The target was a bacterial DUF177 domain-containing protein.

Target sequence: MLIDINKIGTKGLWMQDTIVMDENLLIEEGSFFLEELNYSIHFIREGAKIKAKGRVRTALSLRCVSCLENFDLKVDSTFDIILFPVQLVDVNHTALSPDEMEYIFFDGEEIDLERILMEQVNLFIPFNPTCSPYCKGICPNCGVNLNFESCQCENSLSEMGVLFDKIKR

Starting minibinder: MDEIMKEFIRYLLEKLQEKAIEIQKKNKNPEKVFKIFVYLKKLKRMFKNIKDDEFEEFLREIKRIEEMLKEVQ

Co-folded model of the target and the binder:
């Protein structure tokens, strides 16, 4: 989904669609889309910069990092970003300003809409997603999901774990 | 976290992003470079309000980005 920047003038370019996204661009392991991505985006050219304002809506299945069960996340995000040609960035002479560190950089005369939309999806995902702030996780000894079951591994682990370590060594 | 450590981490994040930009200019492995930029933005957001009990996780994510950058060079 490449957009020729020469088609983006000061009057802008509006786009809206519902599309299938490349799941390889999701940054979280074990994640996938539950529905197609709905987006709207308005591009307007401002010199070498392209301003993009839009909204993404979709749903993801994410793997909880604590208990390893999948859970759903509804994505509804609005964004207001700046796109800038990567070849115009001079990292050797001047440190990037805080604003410039937030830019999306593109190469050549084309911008990749899928990458823009996928960035917004990925930014909506919290670091180390958990199914609940109260998730009890997996027992490190026996692997049971402590949200649904209980185990006696702490008492048994102190005795059996030491014994098993000695036998296996 | 003290102000010296905060300044060092901000400097580190800026240097990682500058390296990612240089790799992007070479047009190597654009999918992984995309993910690096996403991780960097997520880390900058986390850093603004980082708590002491989140710091070890934050350092692990920085190391992950450094490893990803080595893989694309």
């Amino acid at each position: 989904m490449l957009i020729d920047i020469n088609k983006i003038g000061t009057k802008g370019l509006w786009m809206q669609d519902t599309i299938v996204m490349d799941e390889n661009l999701l940054i979280e392991e074990g994640s996938f889309f539950l529905e197609e991505l709905n987006y709207s985006i308005h591009f307007i050219r401002e010199g070498a910069k392209i301003k993009a304002k839009g909204r993404v809506r979709t749903a993801l299945s994410l793997r909880c990092v604590s208990c390893l069960e999948n859970f759903d996340l509804k994505v509804d995000s609005t964004f207001d970003i700046i796109l800038f040609p990567v070849q115009l960035v001079d990292v050797n002479h001047t440190a990037l300003s805080p604003d410039e560190m937030e830019y999306i950089f593109f190469d050549g005369e084309e911008i990749d809409l899928e990458r823009i939309l996928m960035e917004q999806v990925n930014l909506f995902i919290p670091f180390n997603p958990t199914c609940s702030p109260y998730c009890k996780g997996i027992c490190p000894n026996c692997g049971v999901n402590l949200n649904f079951e209980s185990c006696q591994c702490e008492n048994s682990l102190s005795e059996m774990g030491v014994l098993f370590d000695k036998i296996k060594r | 976290m003290d102000e010296i450590m905060k300044e060092f981490i901000r400097y580190l994040l800026e240097k990682l992003q500058e390296k990612a930009i240089e790799i992007q200019k070479k047009n190597k492995n654009p999918e992984k470079v995309f993910k690096i930029f996403v991780y960097l933005k997520k880390l900058k957001r986390m850093f603004k309000n980082i708590k002491d009990d989140e710091f070890e996780e934050f350092l692990r994510e920085i190391k992950r980005i450094e490893e990803m950058l080595k893989e694309v060079q």

All structures and binding outcomes here were computed, with no affinity measurements behind them.

## Variant 1

The L13F/K35M variant was predicted to bind the target about as well as its parent, the starting design. Binder position 13 only grazed target Met101 with either side chain. In helix 2, Met35 still lay against target Leu25 and Ile27 but lacked the lysine's hydrogen bond to the Asn24 backbone, so that bond appeared dispensable. The parent was kept.

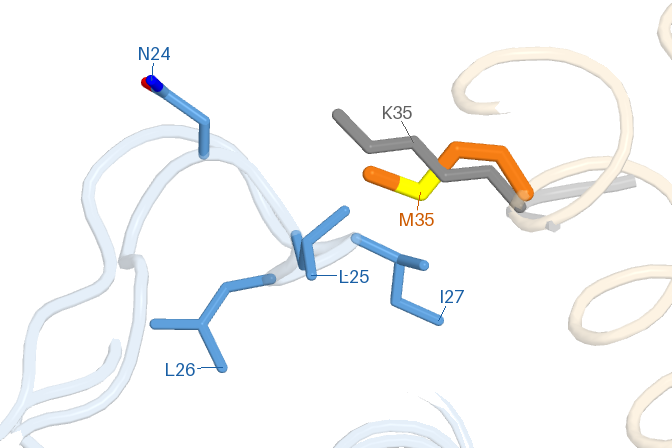
K35M beside target Asn24, Leu25 and Ile27, with the old side chain gray, the new one orange and target residues blue. Throughout, dashed lines are the polar contacts of just the one model drawn; only those that persist from model to model count as bonds in the text.

## Variant 2

With Q24Y, F34A and K41Y in place, predicted binding fell sharply. Binder Phe34 had rested against target Leu25, Arg115, Met118 and Glu119, a surface alanine was too small to cover. Binder Tyr24 lost the glutamine's hydrogen bond to the target's Phe105 backbone, and Tyr41 lost the lysine's salt bridge to target Glu119. Any of these losses could have contributed.

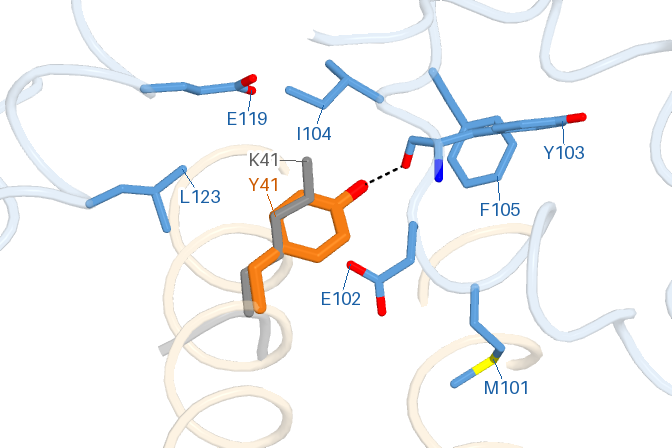
K41Y among target Glu102, Tyr103, Ile104, Glu119 and Leu123.

## Variant 3

After L13K, M46E and E57Q, the parent was predicted to remain much the better binder. Binder Lys13 stayed peripheral. Glu46 put a charge against target Phe127 where a hydrophobic methionine had been, and Gln57 lacked the glutamate's hydrogen bond to target Asn128. Both plausibly weakened the grip on this loop.

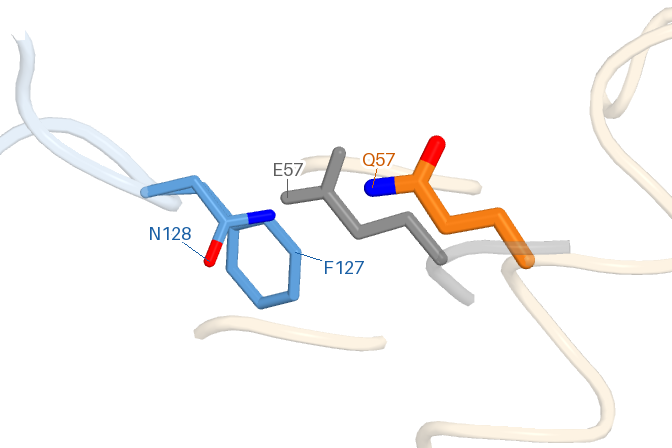
E57Q near target Phe127 and Asn128.

## Variant 4

The L13I/F34S/K35I variant was a worse binder than the parent in the model. Binder Ile13 remained marginal, while Ser34 and Ile35 scarcely reached target Arg115 and Ile27, respectively. The backbone of binder Pro30 also lost its hydrogen bond to target Arg115, as it had alongside F34A. Helix 2 seemed to need bulk here.

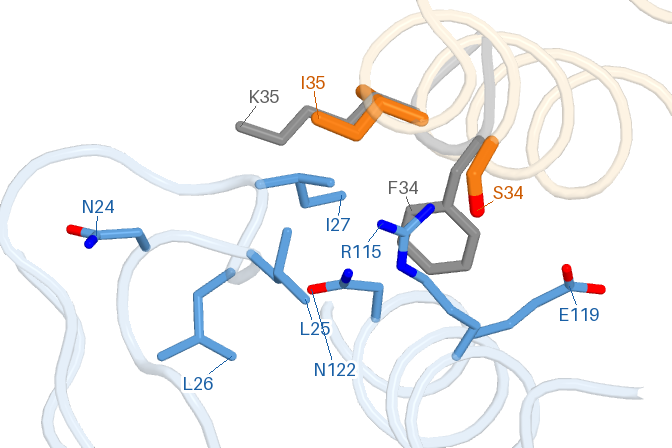
F34S and K35I facing target Leu25, Ile27, Arg115 and Glu119.

## Variant 5

With Q17K, E18Q and K35R, computed binding dropped steeply. Binder Arg35 preserved the lysine's contacts. In helix 1, however, Gln17 had touched target Leu96 and Met101, and Glu18 had touched target Val91; neither replacement held a steady contact, and the binder shifted. A lysine may have been poorly suited to this hydrophobic patch.

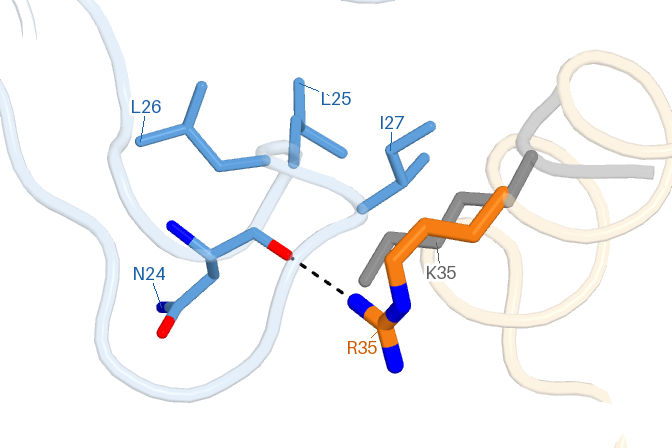
K35R beside target Asn24, Leu25 and Ile27.

## Variant 6

Once Q17I and F58V were made, the parent was outperformed in predicted binding. Binder Ile17 gave up the glutamine's contact with target Leu96 and hydrogen bond to the Met101 backbone, but offered Met101 a nonpolar partner. Position 58, in helix 3, had no lasting target contact before or after. Elsewhere, binder Lys41 gained a hydrogen bond to the target's Tyr103 backbone, and Arg45 a salt bridge to target Glu102. Neither change was tested alone, and both entered the new parent.

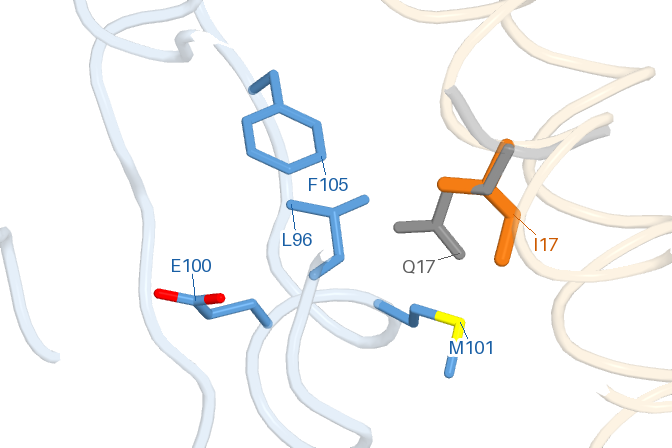
Q17I near target Leu96, Met101 and Phe105.

## Variant 7

The I21V/Q24K/E57D variant was predicted to bind far worse than the new parent. Binder Ile21 had packed against target Val89, Val91 and Phe105, whereas the smaller valine met only Leu96. Lys24 lost the hydrogen bond to the target's Phe105 backbone, and Asp57 lost hold of target Phe127 and Asn128. Both ends of the interface apparently loosened.

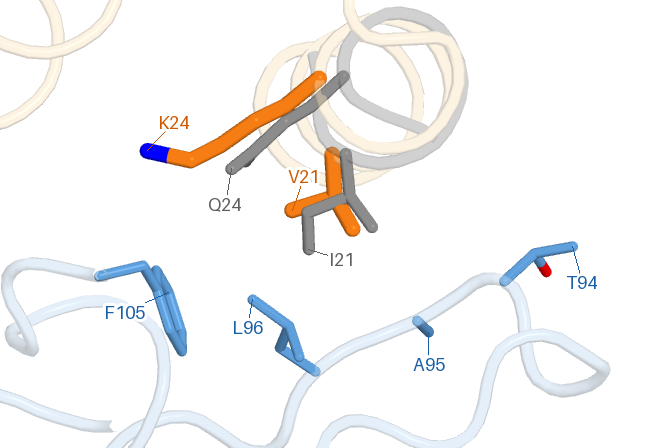
I21V and Q24K near target Leu96 and Phe105, with the old binder overlaid on the new pose.

## Variant 8

With M5L, F37Q and Y39R in place, predicted binding rose. Binder position 5 stayed off the interface, and Gln37 gave up the phenylalanine's contact with target Phe105. Arg39, like the tyrosine, packed against target Ile27 and hydrogen-bonded to its backbone. Binder Glu18 gained a hydrogen bond to the target's Leu96 backbone, but the contacts offered no clear explanation for the improvement. This variant became the parent.

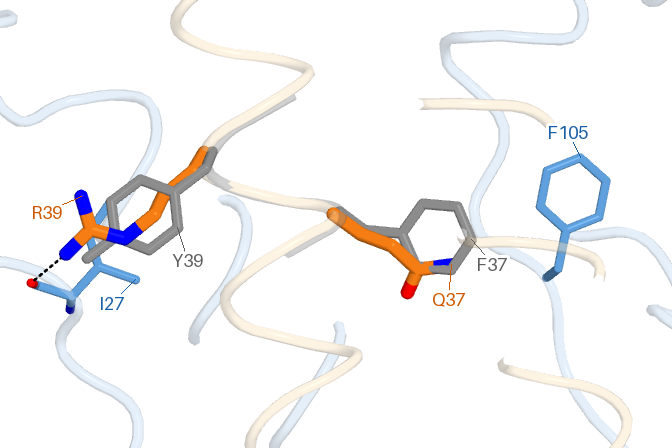
Y39R and F37Q with target Ile27 and Phe105.

## Variant 9

After E14L, E57D and E61K, the parent was roughly matched in predicted binding, and was retained. Binder Leu14 added target Leu96 to its Met101 contact. Asp57 lost some packing but this time kept the hydrogen bond to target Asn128. Lys61 lay against target Phe127 as glutamate had, suggesting that the sign of the charge mattered little.

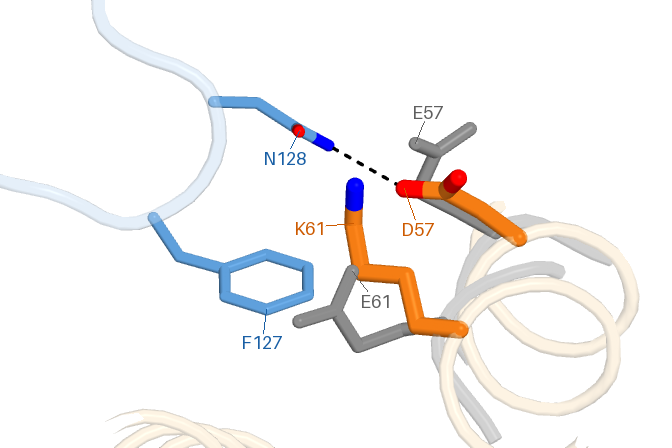
E57D and E61K beside target Phe127 and Asn128.

## Variant 10

The I21L/E22D/K41R variant was computed to be a weaker binder than the parent. Binder Leu21 reached more target residues, and Asp22 still touched target Val91. Arg41 kept the salt bridge to target Glu119 but lost the hydrogen bond to the Tyr103 backbone, while binder Arg45 lost its bridge to target Glu102. The bulkier arginine may have disturbed this polar network.

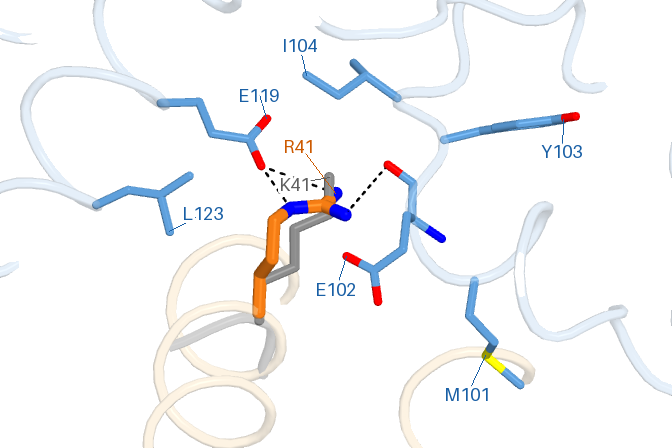
K41R among target Glu102, Tyr103, Glu119 and Leu123.

## Variant 11

With K44M and E61K, predicted binding stayed about level, and the parent stood. Binder position 44 merely brushed target Met101 as either residue, and Lys61 again preserved the contact with target Phe127.

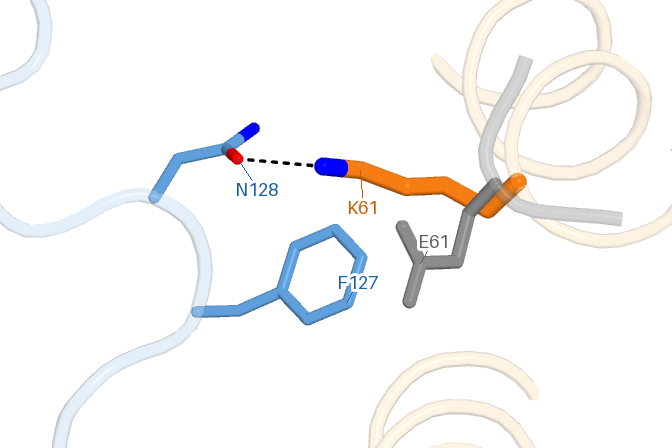
E61K near target Phe127 and Asn128.

## Variant 12

After E22S and K41I, the parent remained the better predicted binder. Binder Ser22 removed a negative charge near target Asp90, but hardly reached target Val91. Binder Ile41 touched only target Leu123, unable to supply the lysine's salt bridge to Glu119 or its hydrogen bonds to the Glu102 and Tyr103 backbones. That loss was the likelier cost.

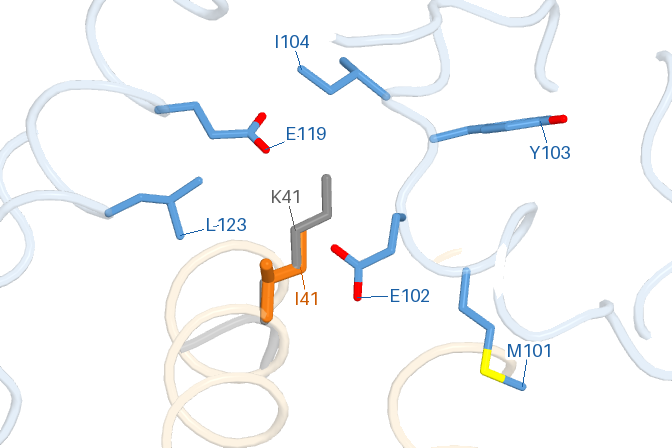
K41I among target Glu102, Tyr103, Glu119 and Leu123.

## Variant 13

The R10I/K44M variant was expected to bind about as well as the parent, which was kept. Binder position 10 had no stable target contact with either residue, and Met44 lost only a glancing touch on target Met101.

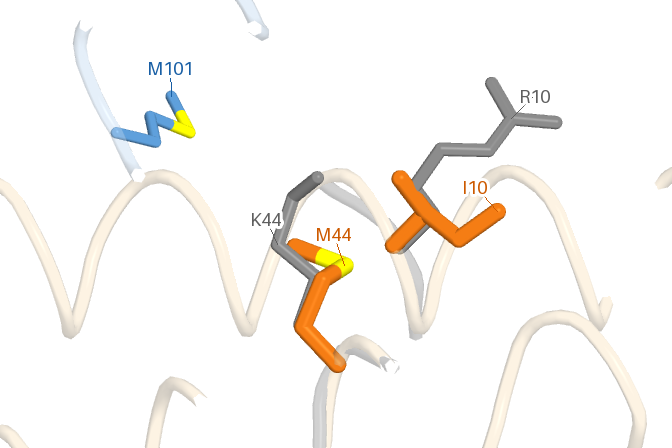
K44M and R10I, shown with target Met101.

## Variant 14

With Q24K and E31N in place, modelled binding fell a long way. Binder Asn31 kept its contact with target Leu25 and gained a hydrogen bond to Arg115. Binder Lys24, however, lost the glutamine's packing on target Val86 and its bond to the Phe105 backbone. Binder Glu14 and Glu18 shed contacts too, as in variant 7, suggesting that Gln24 anchored helix 1.

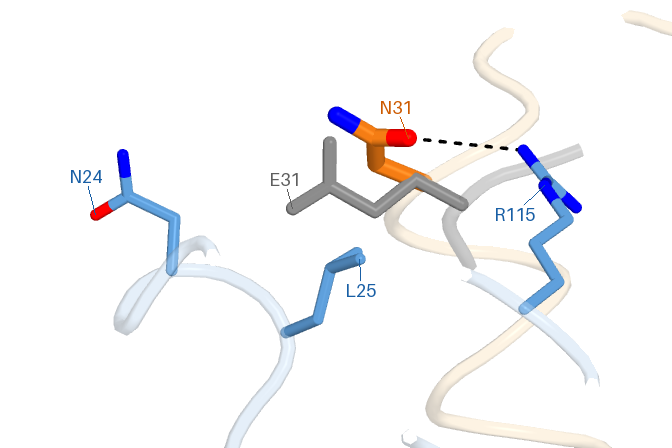
E31N near target Asn24, Leu25 and Arg115.

## Variant 15

After Q24F, R39Y and R45K, the parent was by far the stronger predicted binder. Binder Tyr39 still held target Ile27, but Phe24 and Lys45 made no steady target contact. The hydrogen bond to target Phe105 and the salt bridge to target Glu102 both disappeared, and the binder shifted, probably for want of these attachments.

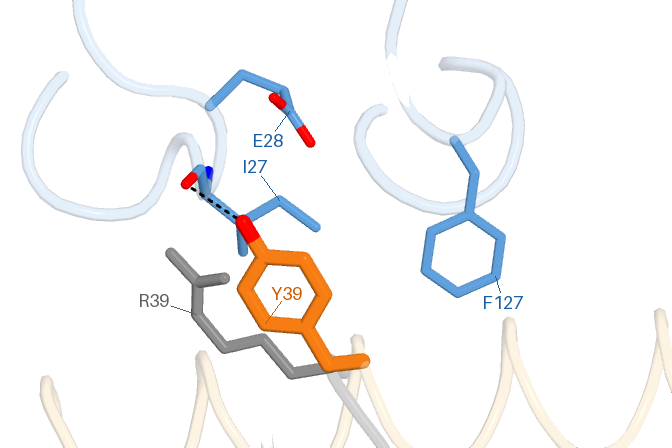
R39Y near target Ile27, Glu28 and Phe127.

## The final design

Variant 8 was the best overall, carrying M5L, Q17I, F37Q, Y39R and F58V. It was predicted to bind better than the starting design, through a confidently modelled interface.

Final sequence: MDEILKEFIRYLLEKLIEKAIEIQKKNKNPEKVFKIQVRLKKLKRMFKNIKDDEFEEVLREIKRIEEMLKEVQ

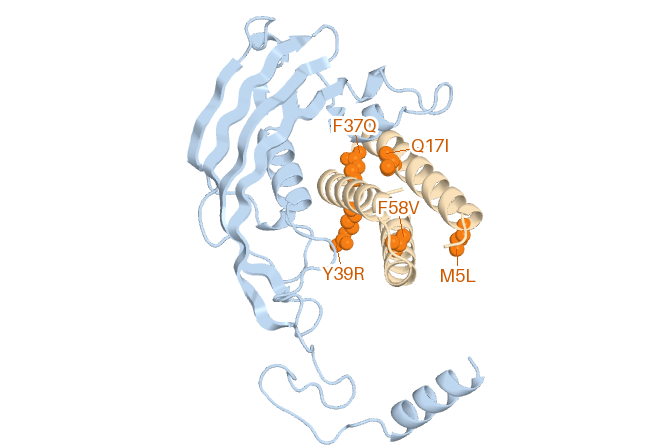
The final complex, with the target pale blue, the binder pale orange and side chains that differ from the start as orange spheres.

## What the predictions favored

In binder helix 1, the predictions favored Gln24 bonded to the target's Phe105 backbone, Ile21 against that residue, and nonpolar Ile17 beside target Met101. In helix 2, they favored a large hydrophobic side chain at 34 and Lys41 between target Glu119 and the Glu102–Tyr103 backbone. Every variant replacing binder Gln24, Phe34 or Lys41 fared worse, though each also carried other changes.

Binder Arg45 paired with target Glu102, Met46 covered target Phe127, and Glu57 bonded to target Asn128. Binder Lys42, never varied, bonded to the target's Asn122 and Ile125 backbones. Binder positions 10, 14, 44 and 61 tolerated the substitutions tried.

The predictions argued against shrinking binder Phe34, placing charges at binder positions 17 or 46, and trading the polar anchors at 24 and 41 for other side chains, even one of the same charge.